# Notebook: an antibody Fv against GpW

## The target and its site

The target is GpW, a small protein best known from phage lambda, where it helps join the head to the tail. The chain modelled here may be one domain of it.

Target sequence: MTETLLELETRLVQAKEARHRLLTGTQEVTVSLHGYGSTTYTAANVDGLEKYIHELKTEIAKRTGTARRGIIRTSF

The site lies mostly on two helices. The first, from L5 to H20, offers leucines and V13 beside the acidic residues E7, E9 and E17 and the basic residue K16. The second adds K57, I60 and A61, with T64 and T66 close by. S32 and the tail residues R73 and S75 sit at the edges.

The binder is an antibody Fv, one heavy-chain and one light-chain variable domain, numbered sequentially along each chain.

Starting binder: VH: QVQLVQSGAEVKKPGASVKVSCKASGYTFTIYYINWVRQATGQGLEWMGGMLPDIGIVGYAQKFQGRVTMTTNTAISTAYMELSSLRSEDTAVYYCVRRNLILLPSGPDAYLDPWGQGTLVTVSS VL: QSVLTQPPSASGTPGQRVTISCSGSSSNIGRYGVSWYQQLPGTAPKLLIYSSNKRPSGVPDRFSGSKSGTSASLAIGGLQSEDEADYYCAAPDDSTNDGAVFGGGTRLTVL

Structure prediction before any mutation:
Amino acid sequence: MTETLLELETRLVQAKEARHRLLTGTQEVTVSLHGYGSTTYTAANVDGLEKYIHELKTEIAKRTGTARRGIIRTSF
Amino acid sequence: QVQLVQSGAEVKKPGASVKVSCKASGYTFTIYYINWVRQATGQGLEWMGGMLPDIGIVGYAQKFQGRVTMTTNTAISTAYMELSSLRSEDTAVYYCVRRNLILLPSGPDAYLDPWGQGTLVTVSS
Amino acid sequence: QSVLTQPPSASGTPGQRVTISCSGSSSNIGRYGVSWYQQLPGTAPKLLIYSSNKRPSGVPDRFSGSKSGTSASLAIGGLQSEDEADYYCAAPDDSTNDGAVFGGGTRLTVL
């Protein structure tokens, strides 16, 4: 992946917010995907959103696992 | 109303450890990173690290690597920061703060809101 | 040793417009938005501006932000005595593998 950690983290937060809205009664939620257009999720295709969230978490964990061993962060 | 409420002030001797708690309310705790920032008296803000509550991802500032541990208990929406081997220069107010992330046409961006009320840790002999 | 550079102090009289600068680099302000925080004496910082020029709900419109190139500015119009505080800028930063950085803070005195 060529995305920065901040980009991945931002997409993860947005995907989790979308999932929360679907779980609390929103009929449709539109999520913007990296480098592409958008995907609209409903109860009928929410498994795709869950898969996307899992993929984001996995990639962040890979980068942060390496980051925890050697990366200097000066950020919030 | 989104709120972060921290544990009370602590007085410690050099060499001890301190663990500050930060209880979140008014939002889904696992969505956002929690950051920890400290401020010595009359000094600026210093980022210490951050963590994502639901999968335990952490990133620490190099200055604190080896002395700081950030954890959460998601069942009670609470984050913790523990700093060990305390020195007098660790005397500061310690803040927890929620990291917000936004996607703009120009790319991703981040900002800190809300802040906890702060926890004064005094290290003196 | 803040990565973002702010003047250490600023002053003005009630009713004036004051600006506070924040100087960074292409790895932070040049690429990302800037956020601004007000810290009143004895209190936690409070978000004033995010994404360079956006105001959260509850922040008066006399506070405004801008950026140009690698620099940002906070403007406070119609200065009031309660604006006496420390002001911090912050931005994400690429130079530390997706980290972000703070300015050193500016102490604003209302004369």

In the starting model, heavy-chain D54 forms salt bridges with target K16 and K57, heavy-chain R99 pairs with target E9, and heavy-chain L101 rests against E9, T10 and V13. Nothing here has been measured: every structure and every outcome is a computed prediction.

## The third loops of both chains

Design 1 carries heavy-chain L103->G + light-chain G99->R, one replacement in each third loop. The modelled interaction gets stronger, and both replacements carry forward into the new reference. Heavy-chain L103 lay against target Q14, and G103 only grazes T10 and Q14. Light-chain G99 had no steady contact, whereas R99 reaches L5 and forms a salt bridge with E9. The pose also shifts, costing heavy-chain Y33 its hydrogen bond to E9 and I57 its contacts with I60 and A61. The new charge pairing probably helps, but the two replacements are not separated.

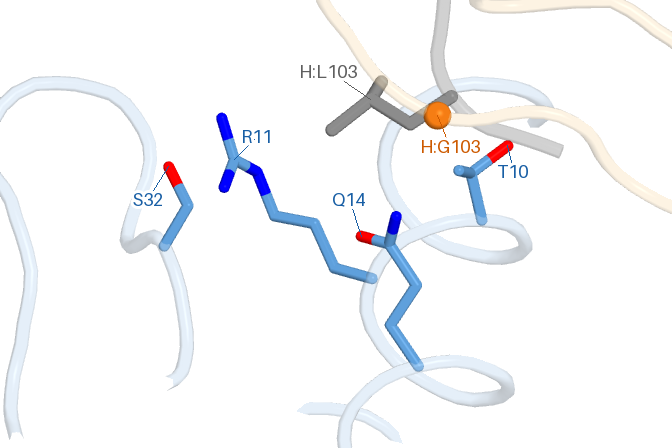
Heavy-chain L103->G near target T10, R11, Q14 and S32, with the old side chain in gray, the new one in orange and the target in blue. The close-ups each come from a single predicted structure, whose polar contacts are dashed; a bond that most other predictions lack is treated as absent in the text.

## The first two heavy-chain loops

Design 2 carries heavy-chain T28->K + T30->S + I55->V and light-chain Y32->P. It comes out level with the reference in the prediction, so none is kept. Heavy-chain K28 settles against target H20, which T28 only brushed. S30 keeps the backbone hydrogen bond to K16, and V55 still covers K57. Light-chain P32 loses the tyrosine's contact with L6. Gains and losses may simply offset one another.

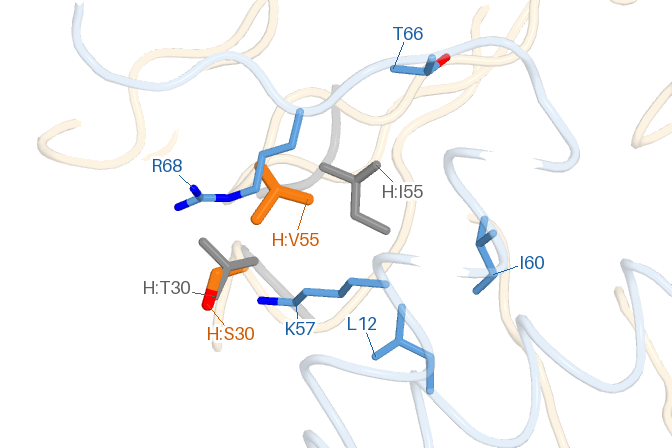
Heavy-chain I55->V and T30->S, with target L12, K57, I60, T66 and R68.

Design 3 carries heavy-chain Y33->F + L52->Q and light-chain N97->D + D98->A. It comes out ahead in the prediction, and all four replacements join the reference. Heavy-chain F33, in the first loop, keeps the tyrosine's contacts with target E9 and V13. In the second loop, Q52 stays against L12 and adds a hydrogen bond to K16. The light-chain positions touch nothing steadily before or after. The polar Q52 plausibly suits K16, though the gain belongs to the set.

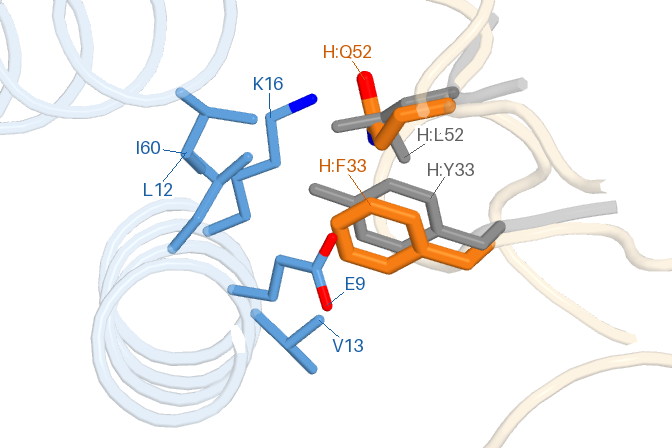
Heavy-chain Y33->F and L52->Q, with target E9, L12, V13, K16 and I60.

Design 4 carries heavy-chain F33->Y + Q52->L + G103->L and light-chain R99->G, restoring four starting residues. The modelled interaction gets far weaker, and the reference stands. Heavy-chain Y33 keeps E9 but loses V13, L52 only skims L12 and K16, and L103 lightly touches T10 and Q14. Light-chain G99 gives up both L5 and the salt bridge with E9. Losing polar and charged partners together is a likely cause, with no single replacement isolated.

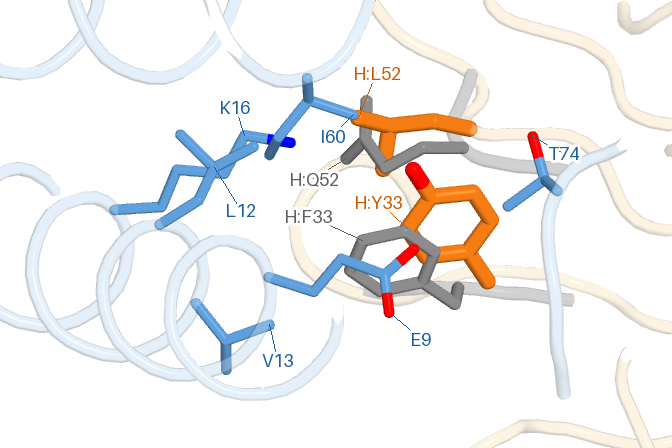
Heavy-chain F33->Y and Q52->L, with target E9, L12, V13, K16, I60 and T74.

## From E9 across to the lysines

Design 5 carries heavy-chain L104->V + light-chain R99->Y, again one in each third loop. It comes out behind in the prediction and is set aside. Heavy-chain L104 covered target T10 and R11; the shorter V104 has no steady contact. Light-chain Y99 still meets E9 and hydrogen-bonds to it, but the salt bridge and the contact with L5 are gone. A neutral tyrosine cannot replace arginine's charge, which may explain part of the loss.

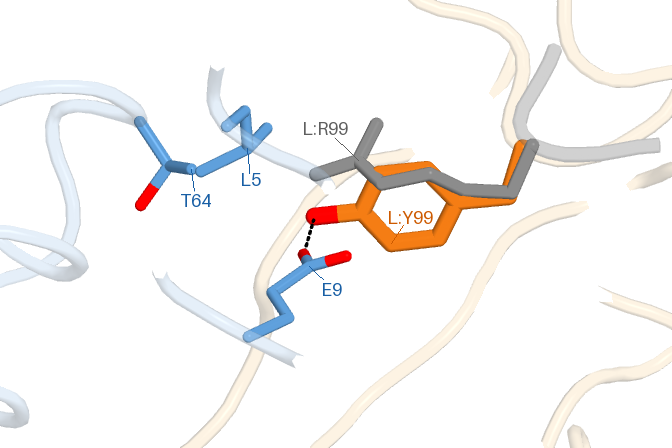
Light-chain R99->Y, with target L5, E9 and T64.

Design 6 carries heavy-chain T28->Q + I31->N + D54->Y + I55->W, spread over the first two loops. The modelled interaction gets far weaker, and the reference stays. There, I31 lies against target K16, E17 and H20, D54 bridges K16 and K57 and hydrogen-bonds to S75, and I55 covers K57, I60 and A61. The new complex is not placed reliably enough to read its contacts. Removing the acid that faces two lysines is one plausible cause.

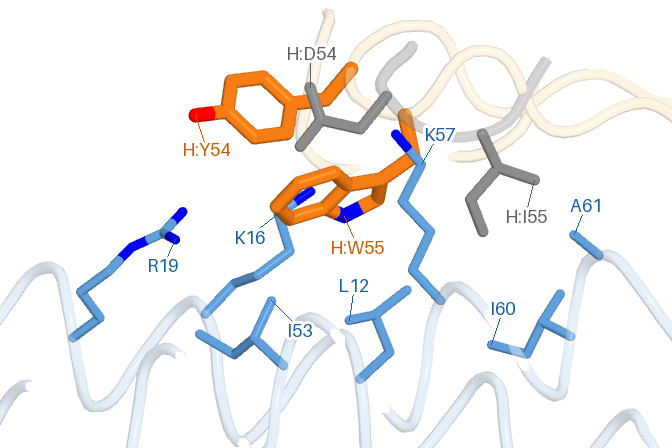
Heavy-chain I55->W and D54->Y, with target L12, K16, R19, I53, K57, I60 and A61.

Design 7 carries heavy-chain D54->L + R99->I. Far behind in the prediction, it leaves the reference unchanged. In the reference, D54 pairs with target K16 and K57, while R99 pairs with E9. Both replacements are greasy and uncharged, so neither can form a salt bridge. That loss fits the result, although the new pose is too uncertain to show what takes its place.

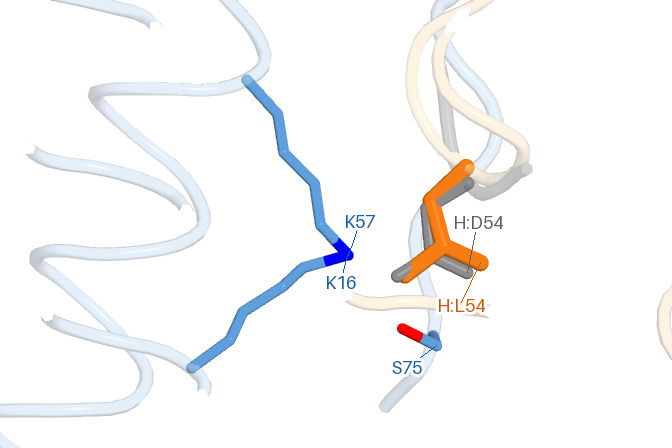
Heavy-chain D54->L laid onto the earlier design's pose, with target K16, K57 and S75.

Design 8 carries heavy-chain I102->P + L104->I and light-chain Y32->S + P92->K. The modelled interaction becomes much weaker, and nothing is carried forward. Heavy-chain I102 only skims target T10, while L104 covers T10 and R11. Light-chain Y32 and P92 both rest on L6, where small polar serine and charged lysine look less suitable. Without a dependable pose, the four effects cannot be told apart.

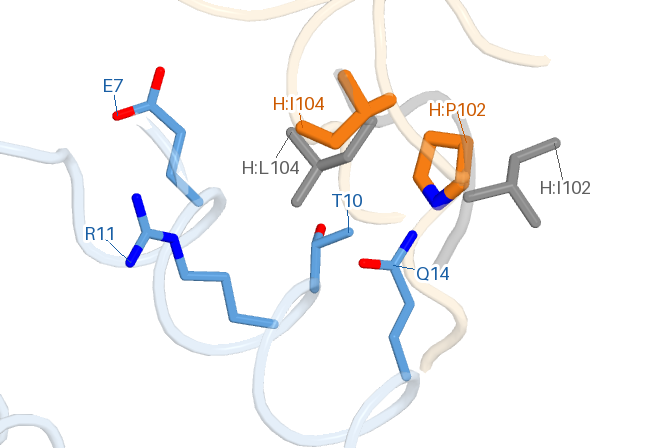
Heavy-chain L104->I and I102->P, with target E7, T10, R11 and Q14.

Design 9 carries heavy-chain T28->I + D54->L. The prediction puts it far behind, so the reference holds. T28 makes only a light contact with target H20, whereas D54 holds K16, K57 and S75. Leucine at 54 again removes the negative charge, the likelier source of trouble, but the model gives no reliable placement and T28->I is not tested alone.

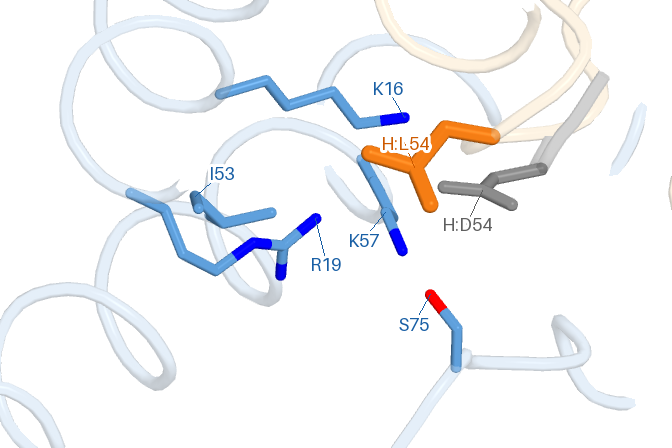
Heavy-chain D54->L laid onto the earlier design's pose, with target K16, R19, I53, K57 and S75.

## Around E17, V13 and E9

Design 10 carries heavy-chain Y32->H + I55->K. The modelled interaction weakens greatly, and the reference remains. Y32 lay against target V13 and E17 and hydrogen-bonded to E17; H32 merely grazes both. I55 covered K57, I60 and A61, but K55 has no steady contact. Placing a lysine where target K57 was covered probably invites repulsion. The pose shifts, and heavy-chain I57 moves onto K57 and I60 without rescuing the prediction.

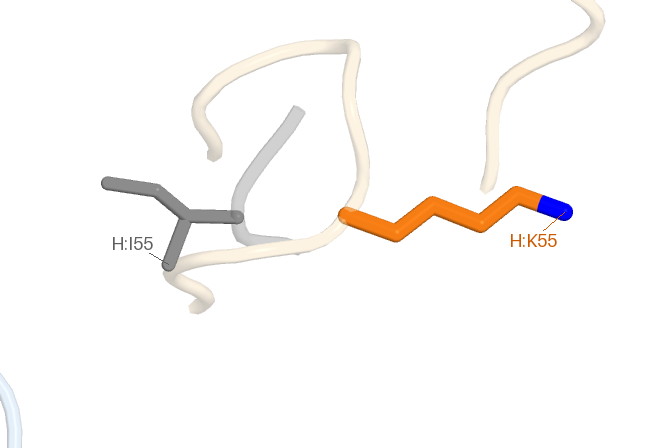
Heavy-chain I55->K with the old binder laid onto the new pose; no target residue is close enough to be drawn.

Design 11 carries heavy-chain F33->N + light-chain R99->Y. It falls far behind in the prediction, and neither replacement is kept. Heavy-chain F33 covered target E9 and V13, but N33 only brushes E9. Light-chain Y99 keeps a hydrogen bond and contact with E9 while losing the salt bridge and L5. Small, polar asparagine is probably a poor partner for V13, though both positions change at once.

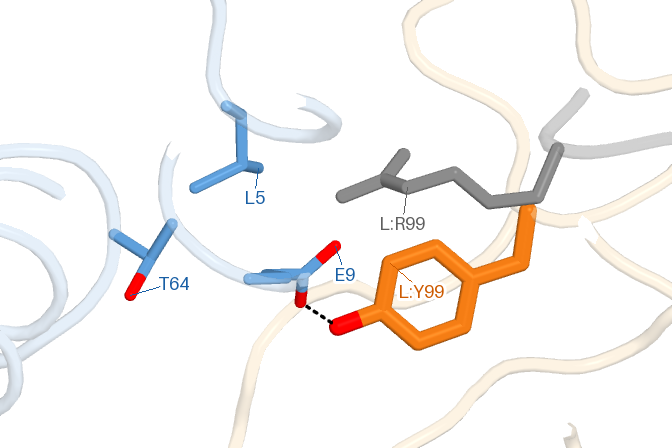
Light-chain R99->Y, with target L5, E9 and T64.

Design 12 carries heavy-chain Q52->L + R99->L + I102->L + L104->G. It comes out behind in the prediction, so the reference stays. L52 still covers target L12 and K16 but lacks glutamine's hydrogen bond. L99 loses the salt bridge with E9, L102 still grazes T10, and G104 drops T10 and R11. The pose shifts, and heavy-chain Y32 loses V13 and its hydrogen bond to E17. Lost charge pairing is a reasonable partial explanation.

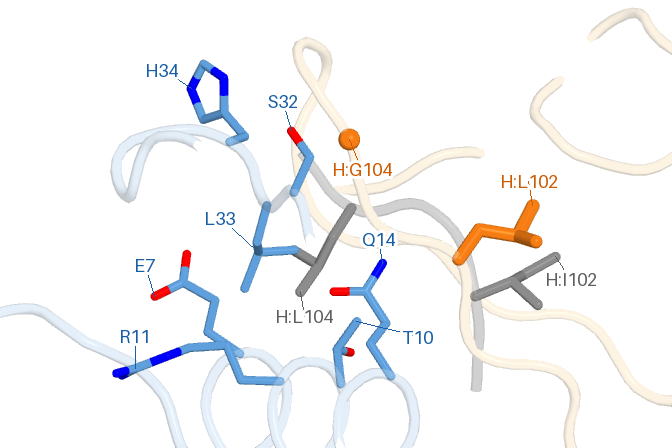
Heavy-chain L104->G and I102->L, with target E7, T10, R11, Q14, S32, L33 and H34.

Design 13 carries heavy-chain L101->R + light-chain R31->K. The modelled interaction gets far weaker, and the reference is kept. Heavy-chain L101 lies against target E9 and T10; R101 rests on V13 instead, and nearby L104 loses R11. Light-chain K31 makes the same faint contact with T4 as R31 did. A charged side chain against greasy V13 is a likely mismatch, even with acidic E9 nearby.

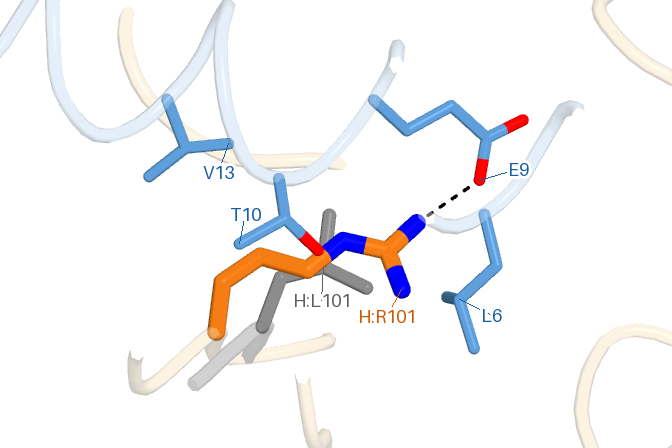
Heavy-chain L101->R, with target L6, E9, T10 and V13.

## From H20 to the L6 end

Design 14 carries heavy-chain I31->F + I102->F. It lands far behind in the prediction, leaving the reference in place. F31 keeps target K16 and H20 but loses E17, and F102 touches T10 as lightly as I102 did. Heavy-chain Q52 loses its hydrogen bond to K16, while L101 gains V13 and P108 gains T10. Extra aromatic bulk may disturb the fit, but these contacts do not fully explain so large a drop.

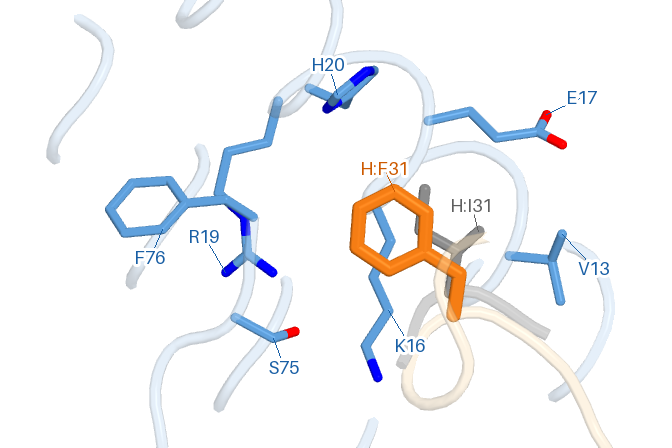
Heavy-chain I31->F, with target V13, K16, E17, R19, H20, S75 and F76.

Design 15 carries heavy-chain I57->T + P108->K. The modelled interaction gets much weaker, and neither replacement stays. I57 made a backbone hydrogen bond to target T66; T57 only grazes T64 and T66. P108 covered L6 and E7, but K108 has no steady contact, even with acidic E7 nearby. A charged lysine probably suits greasy L6 poorly, though the two changes remain entangled.

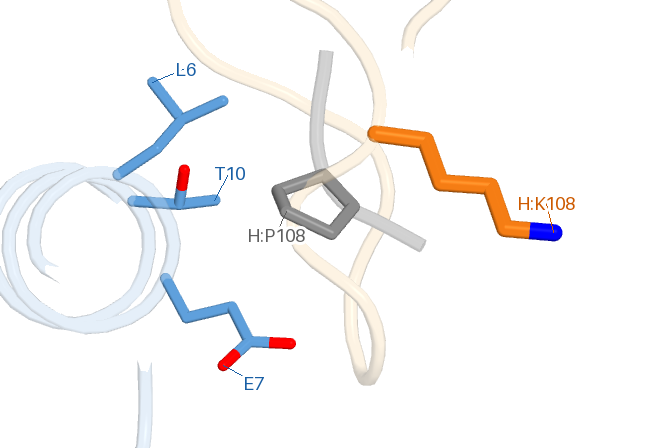
Heavy-chain P108->K, with target L6, E7 and T10.

Design 16 carries heavy-chain L101->I + L104->M. It is placed far behind in the prediction, and the reference stands. I101 keeps target E9 and T10 and even gains V13, whereas M104 loses T10 and R11. The backbone hydrogen bond from heavy-chain I57 to T66 also disappears. The lost cover at 104 may contribute, but the contacts leave much of the drop unexplained.

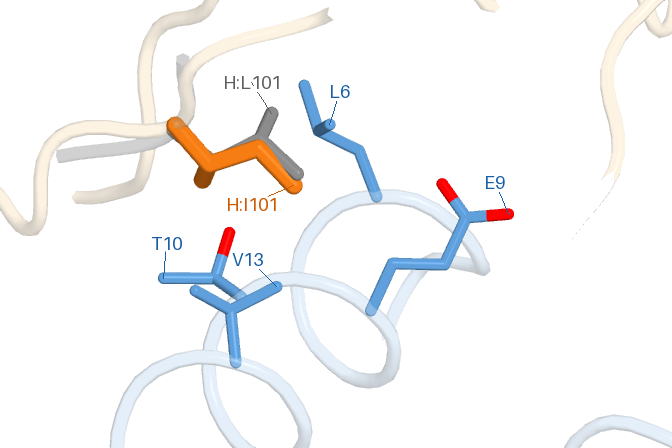
Heavy-chain L101->I, with target L6, E9, T10 and V13.

Design 17 carries heavy-chain Y32->K + D54->Q. The modelled interaction gets far weaker, and the reference remains. Y32 served target V13 and E17, and D54 served K16, K57 and S75. Glutamine is polar but uncharged, so it cannot maintain the salt bridges. This probably matters, but the uncertain pose hides the new contacts and leaves the part played by K32 open.

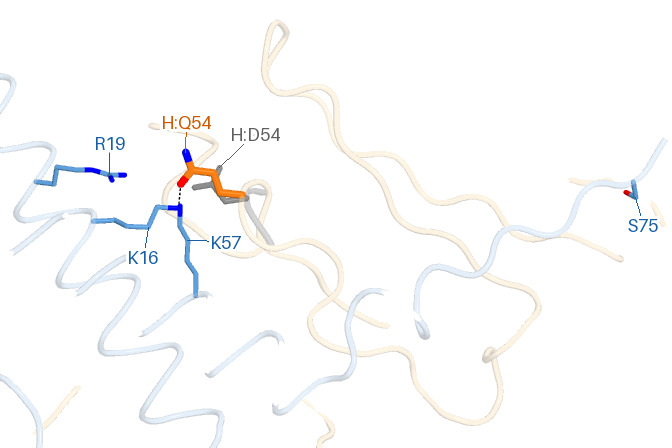
Heavy-chain D54->Q, with target K16, R19, K57 and S75.

Design 18 carries heavy-chain I55->T + light-chain P92->L. It comes out far behind in the prediction, and neither replacement is adopted. Heavy-chain T55 keeps target K57 but loses I60 and A61, while light-chain L92 still covers L6. The pose shifts, and heavy-chain R99 loses its salt bridge with E9 and Q52 its hydrogen bond to K16. Threonine's smaller greasy surface may suit I60 and A61 less well.

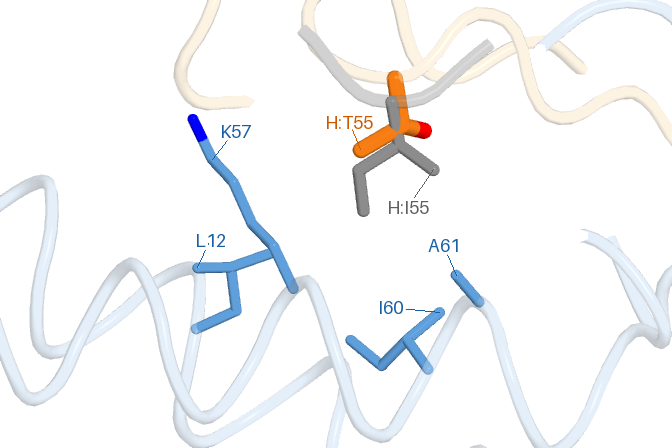
Heavy-chain I55->T, with target L12, K57, I60 and A61.

The best design overall is therefore the reference set by design 3, predicted to be far ahead of the start. It combines heavy-chain Y33->F + L52->Q + L103->G with light-chain N97->D + D98->A + G99->R. Confidence in its modelled interface is moderate.

Final binder: VH: QVQLVQSGAEVKKPGASVKVSCKASGYTFTIYFINWVRQATGQGLEWMGGMQPDIGIVGYAQKFQGRVTMTTNTAISTAYMELSSLRSEDTAVYYCVRRNLIGLPSGPDAYLDPWGQGTLVTVSS VL: QSVLTQPPSASGTPGQRVTISCSGSSSNIGRYGVSWYQQLPGTAPKLLIYSSNKRPSGVPDRFSGSKSGTSASLAIGGLQSEDEADYYCAAPDDSTDARAVFGGGTRLTVL

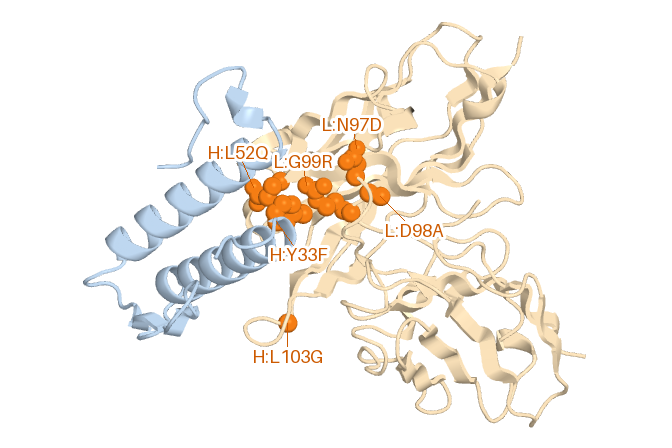
The whole final complex, with the target in pale blue, the binder in pale orange and the side chains that differ from the start as orange spheres.

## What this target wants from a binder

The predictions favor matching the target's charges. Heavy-chain D54 faces K16 and K57, and every replacement tried there, whether leucine, glutamine or tyrosine, falls far behind, always with a partner change. An acid is the favored choice. At E9, heavy-chain R99 and light-chain R99 both supply positive charge. Uncharged substitutes at either position come out behind, again only in combinations.

Between these charges, the predictions favor well-fitted greasy side chains. Heavy-chain I55 covers K57, I60 and A61: valine is tolerated within a neutral set, while threonine, lysine and tryptophan belong to sets that fall far behind. Heavy-chain L104 covers T10 and R11, and no substitute tried there keeps pace. Heavy-chain L101 and P108 are best left uncharged, and the aromatic F33 suits E9 and V13 better than asparagine appears to.

Polar contacts fill in the rest. Heavy-chain Y32 serves V13 and E17, and Q52 reaches both L12 and K16. Light-chain Y32 looks less demanding, since proline there sits within a set that matches the reference. What to avoid, then, is neutralizing D54 or the arginines near E9, or putting lysine at heavy-chain 55 or 108. Because replacements were always made together, these remain leanings of the predictions rather than settled rules.